# Antibody replacements against a Tylenchoidea dynein light chain

The target is a dynein light chain from Tylenchoidea.

Target sequence: MPNIDTRDDRKINEAEIFYFSTKMEADLGQICNLACKALQLNKTEWEIAKYLKMTLEEKIPPKWDVIVGKAFGAFITVDARNFMHFKIGRTYFVLHKL

Starting antibody Fv, numbered sequentially along each chain: VH: EVQLVESGGGLIQPGGSLRLSCSASEFTLSDYFMTWVRQAPGKGLEWVSIINVGGNTSYADSVKGRFSISRDDSRNTLYLQMNSLRAEDTAVYYCARAQLGDDDDSISLFIDIWGQGTMVTVSS VL: QSALTQPPSASGSPGQSVTISCTGTRSDTRKSSYVSWYQQHPGKAPKLIISENSKRPSGVPARFSGSKSGNRASLTVSGLQTEDEADYYCSSYDFLEMLVVFGTGTKVTVL

Co-folded model of the target and the binder:
């Protein structure tokens, strides 16, 4: 993780950030807020991912891939300059801006 | 009409248990945040508990461990199970519907529909 | 849990303006400290008057307005009418803890 202490959940909307691209630093708070909103408004992981993808594409265009779950593995080809991996509570998020 | 109707209030002795019910009309209860708010006689509003759309729950410290919020989607009904009741739990209990604000990057909450309230009196 | 602080009372004559403050929220650059306002007449359930600091729901008279600056939110009732005599509560939501907080309440009297 960059210079952020992710064990202090209150620094970034209870998010524990495992990785974020330096290019995304200015958007970090907004992304975490939108993820928290997605968790509170939606019943299923698919709905959470869909909500977050749609709101990110509106607010921080152009396109995003969003993976959400309590337990998953991912082996994906992404541009590390547009990638973020974090959790809120027991829910993990993998985001990639295209 | 969109409305909420509480029931199950009454007189109970300290240490007793009571379950409040709240029936929702003309909206799907599970698509909204639902909350219980109480008001002791002559006092202000005190938040009690909330359940979000995802089913996560939260409680005021004064009731944590004693009260449990739940919903039954098939009956479109919200519940508040109240255990180990104390005199200071005496209040009108409101069932209420809440939503998050429209701003895409804000997390604010407002309560747009309130029930009429049901009175709970905890007395020896 | 903290409460939002409001003055216990406020008063005005018909046609005047009354402003109620609500304080105790931290100043927050992430907009997480939005405030809503509720009106309660005696013996009645509360009613939403203002959401998201300043939004007025359909059916709420235009004389009700809200604003927020820093950790201070305000509800203003302009052109005060006798039916505006009621208790008023502010509320905020702590999304990190999923906690709802109400203000201490303000009784508005129309003289």
């Amino acid at each position: 993780m960059p210079n952020i202490d992710t064990r202090d959940d209150r620094k970034i909307n209870e998010a524990e950030i495992f990785y974020f691209s330096t290019k995304m630093e200015a958007d970090l708070g907004q992304i975490c807020n939108l993820a928290c909103k997605a968790l509170q408004l939606n019943k299923t992981e698919w709905e959470i991912a869909k909500y977050l993808k749609m709101t990110l594409e509106e607010k921080i265009p152009p396109k995003w891939d969003v993976i959400v779950g309590k337990a998953f593995g991912a082996f994906i080809t992404v541009d590390a300059r547009n990638f973020m991996h974090f959790k809120i509570g027991r829910t993990y998020f993998v985001l990639h801006k295209l | 009409e969109v409305q909420l109707v509480e029931s199950g209030g009454g007189l109970i002795q300290p240490g007793g248990s009571l379950r409040l019910s709240c029936s929702a009309s003309e909206f799907t209860l599970s698509d909204y945040f639902m909350t219980w708010v109480r008001q002791a006689p002559g006092k202000g509003l005190e938040w009690v508990s909330i359940i979000n759309v995802g089913g996560n729950t939260s409680y005021a410290d004064s009731v944590k461990g004693r009260f449990s919020i739940s919903r039954d989607d098939s009956r479109n009904t919200l519940y508040l199970q109240m255990n180990s009741l104390r005199a200071e739990d005496t209040a009108v209990y409101y069932c209420a519907r809440a939503q998050l604000g429209d701003d895409d990057d804000s997390i604010s909450l407002f309560i747009d529909i309130w029930g009429q309230g049901t009175m709970v009196t905890v007395s020896s | 849990q903290s409460a939002l602080t409001q003055p216990p009372s406020a008063s005005g004559s018909p046609g005047q303006s009354v402003t109620i403050s609500c304080t105790g929220t931290r100043s927050d650059t992430r907009k997480s400290s939005y405030v809503s306002w509720y009106q309660q007449h005696p013996g009645k359930a509360p009613k939403l008057i203002i959401s998201e600091n300043s939004k007025r729901p359909s059916g709420v008279p235009a004389r009700f307005s809200g604003s927020k600056s820093g950790n201070r939110a305000s509800l203003t009732v302009s052109g005060l009418q006798t039916e505006d005599e009621a208790d008023y509560y502010c509320s905020s939501y702590d999304f990190l803890e999923m906690l709802v907080v109400f203000g201490t309440g303000t009784k508005v009297t129309v003289l």

All structures and changes in binding here are computed predictions, and none is confirmed by measurement.

## The heavy-chain loops

Is heavy p.Gly54Asp, in CDR-H2, bad news for binding?

Prediction: Yes, binding is expected to fall steeply. Heavy Gly54 only grazes target Leu39, Gln40, Asn42 and Lys43, yet with aspartate the antibody has no reliable placement. This spot may lack room for a side chain, or may need glycine's flexible backbone. The starting design remains the running best.

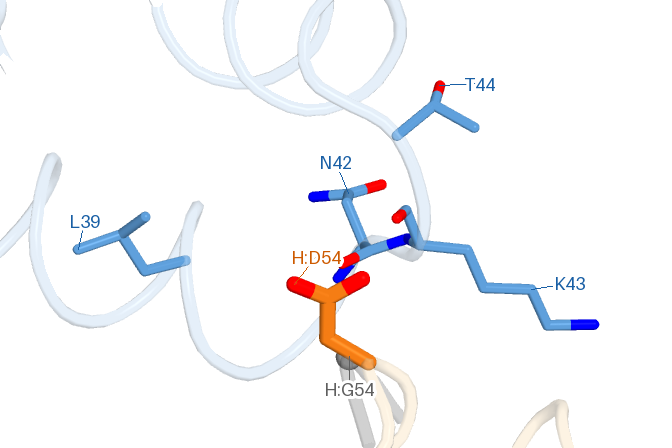
Heavy p.Gly54Asp laid onto the earlier pose near target Leu39, Asn42 and Lys43, with old side chains gray, new ones orange and target residues blue. Only one of the repeated predictions is pictured each time, with dashes for its possible hydrogen bonds; a bond that most other predictions lack is treated as absent in the text.

Are heavy p.Leu100Tyr and p.Ile107Gln, both in CDR-H3, worth making together?

Prediction: Probably not; binding is predicted to fall. Heavy Leu100 rests on target Lys37 and Leu41, and heavy Ile107 on target Asn33 and Cys36. With these hydrophobic side chains made more polar, no convincing pose emerges. Either replacement could be responsible, and neither is kept.

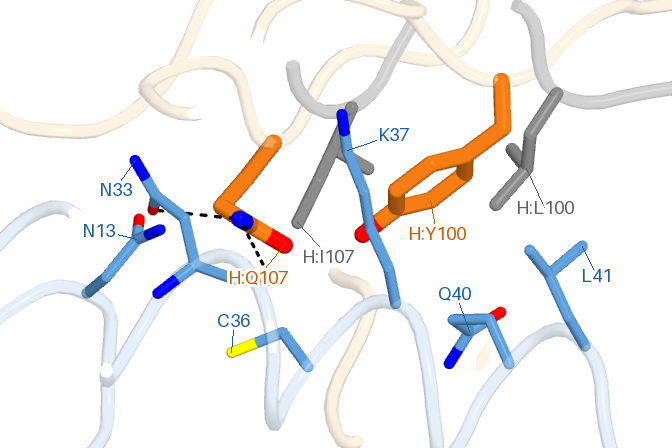
Heavy p.Leu100Tyr and p.Ile107Gln near target Asn33, Cys36, Lys37 and Leu41.

Does heavy p.Phe33His, in CDR-H1, undermine what the running best already does well?

Prediction: No, modelled binding keeps pace. Histidine lies against target Gln40 as phenylalanine does, suggesting that either flat ring serves. Added packing elsewhere, on target Asn33 and Leu34, brings no clear benefit. Phenylalanine stays.

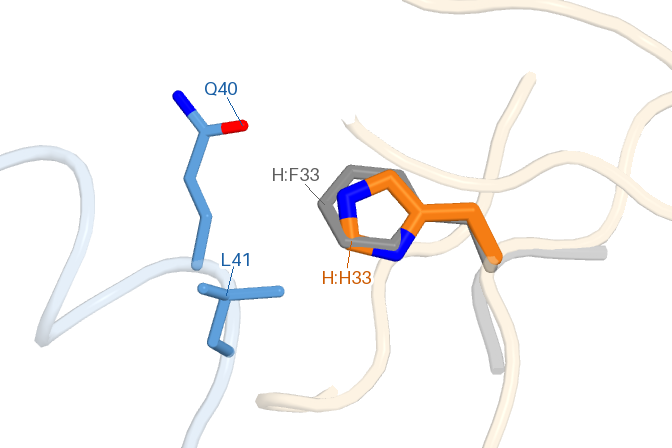
Heavy p.Phe33His beside target Gln40 and Leu41.

## CDR-H3 and its neighbouring loops

Relative to the running best, would heavy p.Asp103Val raise or lower binding?

Prediction: Raise it, most likely, and by a lot. Both residues hydrogen-bond to target Lys37 through the backbone, so that contact does not explain the gain. The pose shifts, and heavy Asp102 gains a salt bridge to target Lys37, packing on Leu41 and a hydrogen bond to Tyr51, while some other packing is lost. Removing one charge from a run of four aspartates may let the loop settle differently. This variant becomes the running best.

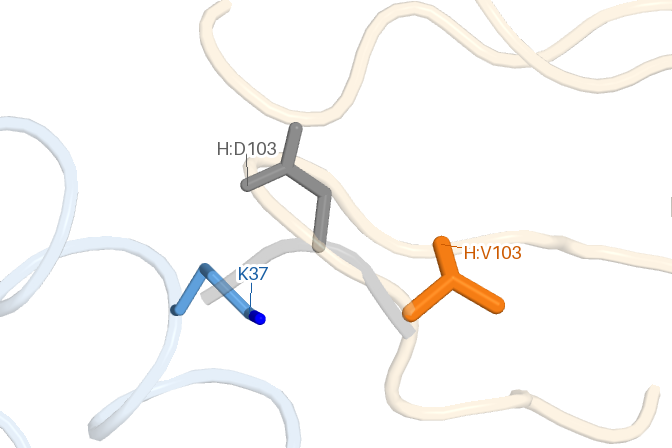
Heavy p.Asp103Val beside target Lys37.

Does combining heavy p.Val53Trp, in CDR-H2, with heavy p.Leu100Phe favour or disfavour binding?

Prediction: It disfavours binding in the model. Heavy Val53 touches target Lys43, and tryptophan reaches Leu41 and Asn42 too. Phenylalanine keeps leucine's contact with target Leu41. These contacts do not account for the loss or single out either replacement. Both are dropped.

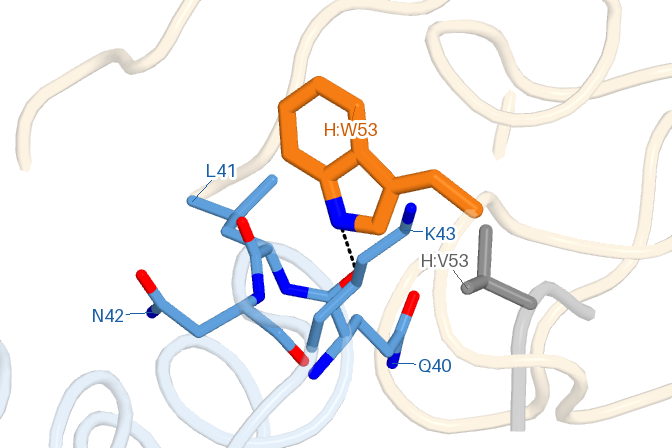
Heavy p.Val53Trp near target Leu41, Asn42 and Lys43.

Is heavy p.Ser106Tyr, in CDR-H3, bad news for binding?

Prediction: Yes, a large loss is predicted. The serine's backbone hydrogen-bonds to target Lys37, whereas tyrosine holds no lasting contact. The pose moves, and heavy Asp102 loses its hold on target Lys37, Leu41 and Tyr51, despite new contacts from CDR-H1 and CDR-H2. The ring may be too bulky for this loop arrangement. Serine stays.

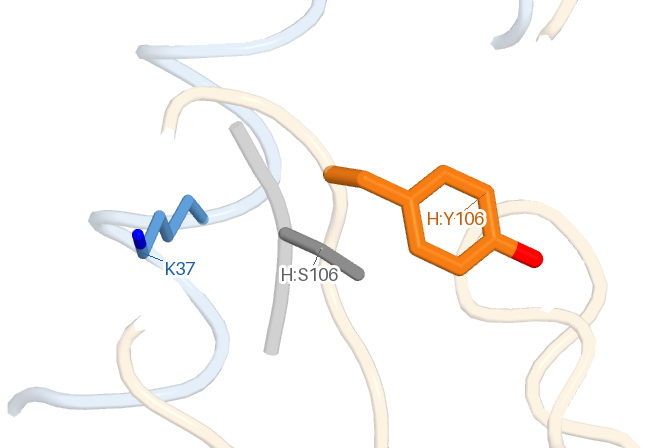
Heavy p.Ser106Tyr near target Lys37.

Are light p.Phe95Trp and p.Leu96Asp, in CDR-L3, worth making together?

Prediction: Probably not; binding is expected to drop sharply. Tryptophan keeps phenylalanine's packing on target Cys36 and Lys37 and its backbone hydrogen bond to Gln40, and adds Asn33. Light Leu96 covers target Asn33 and Cys36, but aspartate gives that up and sits near the negative target Glu14. Heavy Asp104 also loses a salt bridge to target Lys59. Repulsion and lost packing are plausible causes, though the pair cannot be separated. Neither is kept.

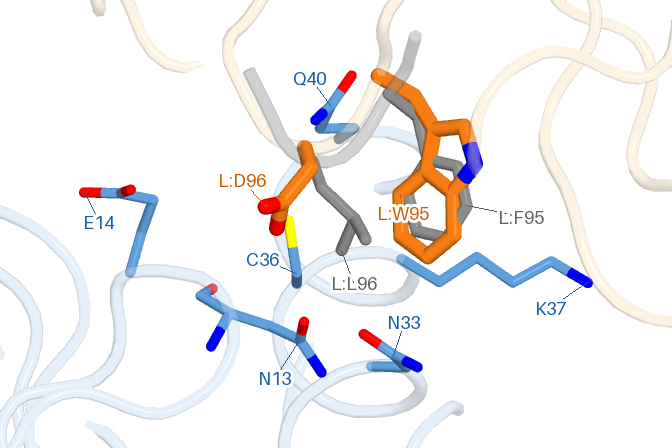
Light p.Phe95Trp and p.Leu96Asp near target Glu14, Asn33, Cys36 and Gln40.

Does heavy p.Ser106Asp undermine what the running best already does well?

Prediction: No, predicted binding holds level. The pose shifts, but aspartate preserves the backbone hydrogen bond to target Lys37. Given the tyrosine result, a compact side chain seems to matter more here than charge. The running best is unchanged.

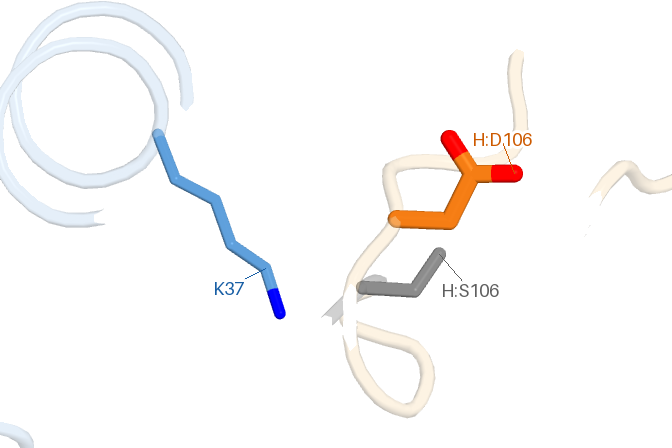
Heavy p.Ser106Asp beside target Lys37.

Would heavy p.Val53Leu with heavy p.Ile107Asp raise or lower binding?

Prediction: Lower it, most likely, and greatly. At heavy position 53, contact moves from target Lys43 to Leu41. Heavy Ile107 lies across target Lys37, Gln40 and Leu41, while aspartate finds no stable partner. The pose shifts, and heavy Asp102 again loses its contacts. Losing isoleucine's packing may be costly, but this variant cannot apportion the blame. Both replacements are discarded.

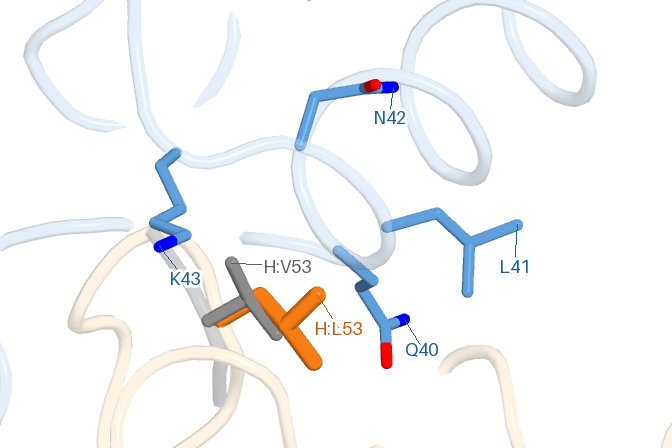
Heavy p.Val53Leu near target Leu41 and Lys43, with the old binder laid onto the new pose.

Does heavy p.Val53Tyr favour or disfavour binding?

Prediction: It does neither in the model. Tyrosine leans on target Lys43 as valine does, so the position appears to have room for a ring without rewarding it. Valine stays.

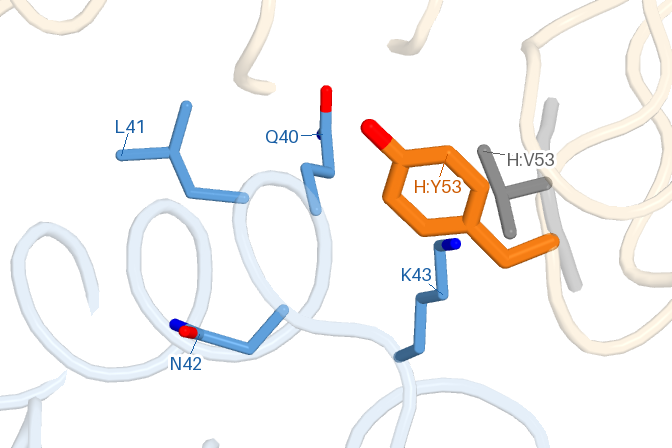
Heavy p.Val53Tyr near target Gln40, Leu41, Asn42 and Lys43.

## CDR-H3 beside target Lys37 and Leu41

Is heavy p.Leu100Asp with heavy p.Asp102Trp bad news for binding?

Prediction: No, it is good news; binding is predicted to improve. Heavy position 100 trades packing on target Leu41 for a salt bridge to Lys37. Heavy position 102 gives up its own bridge to that lysine and its hydrogen bond to target Tyr51, but still packs against Leu41 and Tyr51. As the pose shifts, CDR-H1 and CDR-H2 gain contacts, while heavy Ile107 and CDR-L3 lose some. The lysine may be better served from position 100, though this variant alone cannot show it. The pair enters the running best.

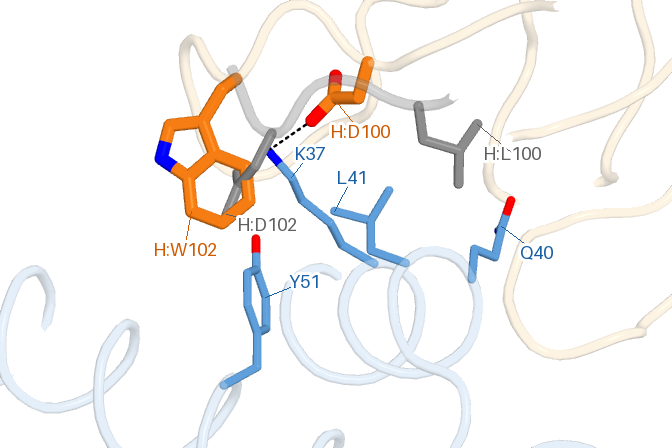
Heavy p.Leu100Asp and p.Asp102Trp near target Lys37, Leu41 and Tyr51.

Is heavy p.Trp102Asp, which restores the original residue, worth making?

Prediction: Probably, yes; a gain in binding is predicted. Tryptophan's packing on target Leu41 and Tyr51 disappears, and the aspartate makes no persistent contact, but heavy Asp100 now also packs on target Leu41. The contacts explain the gain only partly. This variant becomes the running best. It differs from the design preceding the previous pair only by heavy p.Leu100Asp, so that replacement is predicted to help on its own.

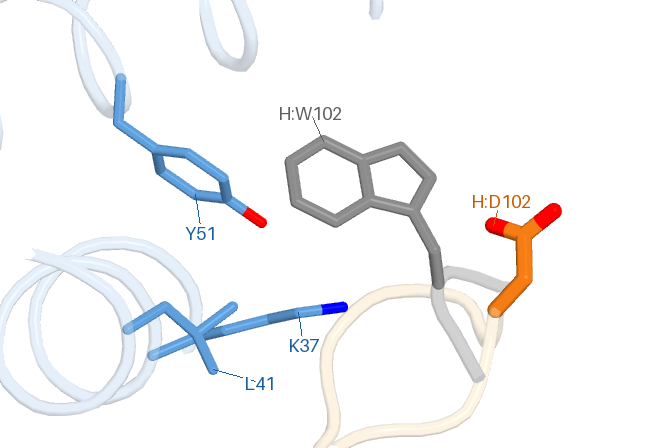
Heavy p.Trp102Asp near target Lys37, Leu41 and Tyr51.

## Heavy-chain contacts along the target helix and loop

Does heavy p.Ser30Ile, in CDR-H1, undermine what the running best already does well?

Prediction: No, computed binding keeps pace. Serine's hydrogen bond to target Lys43 gives way to isoleucine packing. Lysine offers both a charged tip and a hydrocarbon stem, which may make the exchange even. Serine stays.

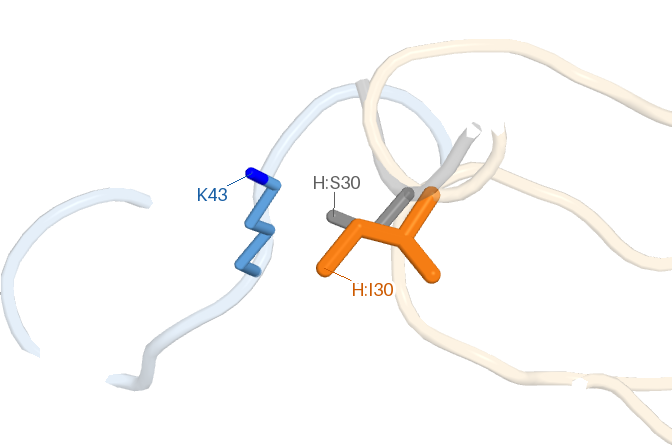
Heavy p.Ser30Ile beside target Lys43.

Would heavy p.Ile107Glu raise or lower binding?

Prediction: Lower it, most likely, by a wide margin. Isoleucine packs against target Lys37 and Gln40, whereas glutamate merely brushes Asn33 and Lys37. Hydrogen bonds from heavy Val103 to target Lys37 and from heavy Asp105 to target Gln30 also vanish. Despite the nearby lysine, this site seems to need hydrophobic contact. The variant is set aside.

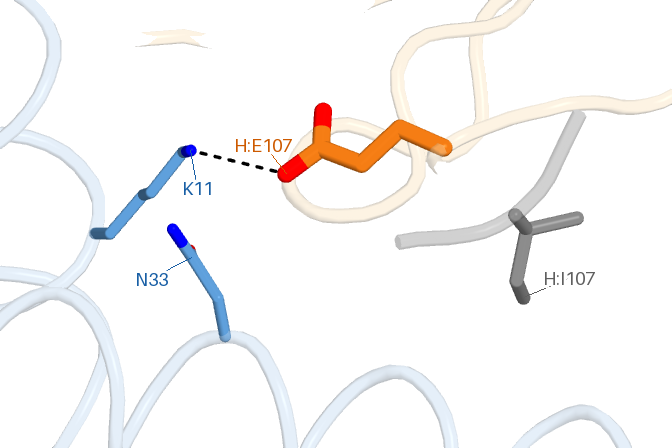
Heavy p.Ile107Glu with target Lys11 and Asn33, the old binder laid onto the new pose.

Does heavy p.Ile107Thr favour or disfavour binding?

Prediction: It strongly disfavours binding in the model. Threonine is branched like isoleucine but smaller and polar, and it scarcely reaches target Lys37. Packing on target Gln40 goes, the pose shifts, and heavy Asp105 loses its hydrogen bond to target Gln30. Avoiding charge is evidently not enough; nonpolar bulk seems to count. Isoleucine stays.

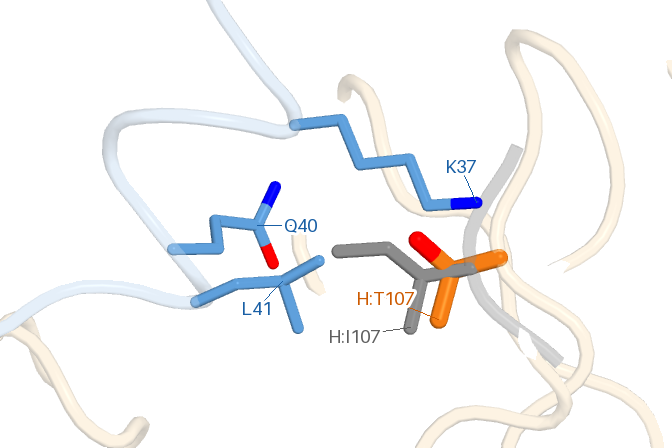
Heavy p.Ile107Thr near target Lys37, Gln40 and Leu41.

Is heavy p.Val53Leu, on its own, bad news for binding?

Prediction: No, it is expected to be neither good nor bad. Leucine keeps valine's backbone-to-backbone hydrogen bond with target Gln40 and its packing on Leu41 and Asn42, losing only Lys43. Although the background differs, this points to heavy p.Ile107Asp as the likelier cause of the earlier paired loss. Valine stays.

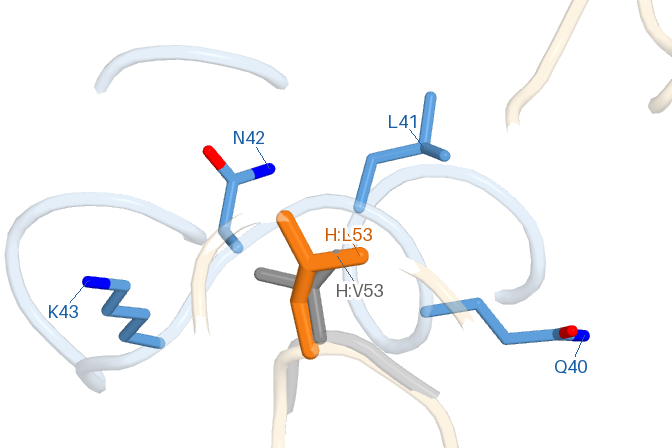
Heavy p.Val53Leu near target Gln40, Leu41, Asn42 and Lys43.

## The whole interface

The best design overall carries heavy p.Leu100Asp and p.Asp103Val. It has a confidently modelled interface and is predicted to bind far better than the start.

Final sequence: VH: EVQLVESGGGLIQPGGSLRLSCSASEFTLSDYFMTWVRQAPGKGLEWVSIINVGGNTSYADSVKGRFSISRDDSRNTLYLQMNSLRAEDTAVYYCARAQDGDVDDSISLFIDIWGQGTMVTVSS VL: QSALTQPPSASGSPGQSVTISCTGTRSDTRKSSYVSWYQQHPGKAPKLIISENSKRPSGVPARFSGSKSGNRASLTVSGLQTEDEADYYCSSYDFLEMLVVFGTGTKVTVL

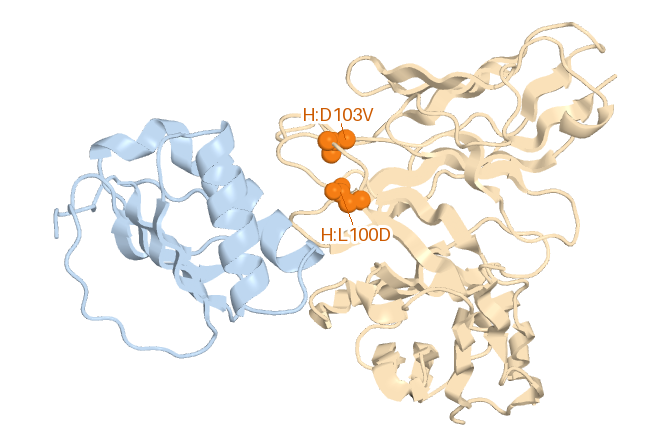
The final complex, with the target pale blue, the binder pale orange and side chains that differ from the start as orange spheres.

The predictions favour a binder centred on target Lys37, Gln40 and Leu41. Target Lys37 takes a salt bridge from heavy Asp100 and backbone hydrogen bonds from heavy Val103 and Ser106. Valine is preferred to aspartate at heavy 103, a compact residue at heavy 106, and a sizeable hydrophobic one at heavy 107. Heavy Phe33 and light Tyr93 and Phe95 surround target Gln40, and light Leu96 covers target Cys36. Farther out, heavy Asp31 pairs with target Lys43, and heavy Asp104 and Asp105 with target Lys59. Heavy positions 30, 33 and 53 tolerate the single replacements tried, without predicted gain.

The predictions argue against aspartate at heavy 54, bulky rings at heavy 102 and 106, polar or charged residues at heavy 107 and, less certainly, more negative charge near target Glu14.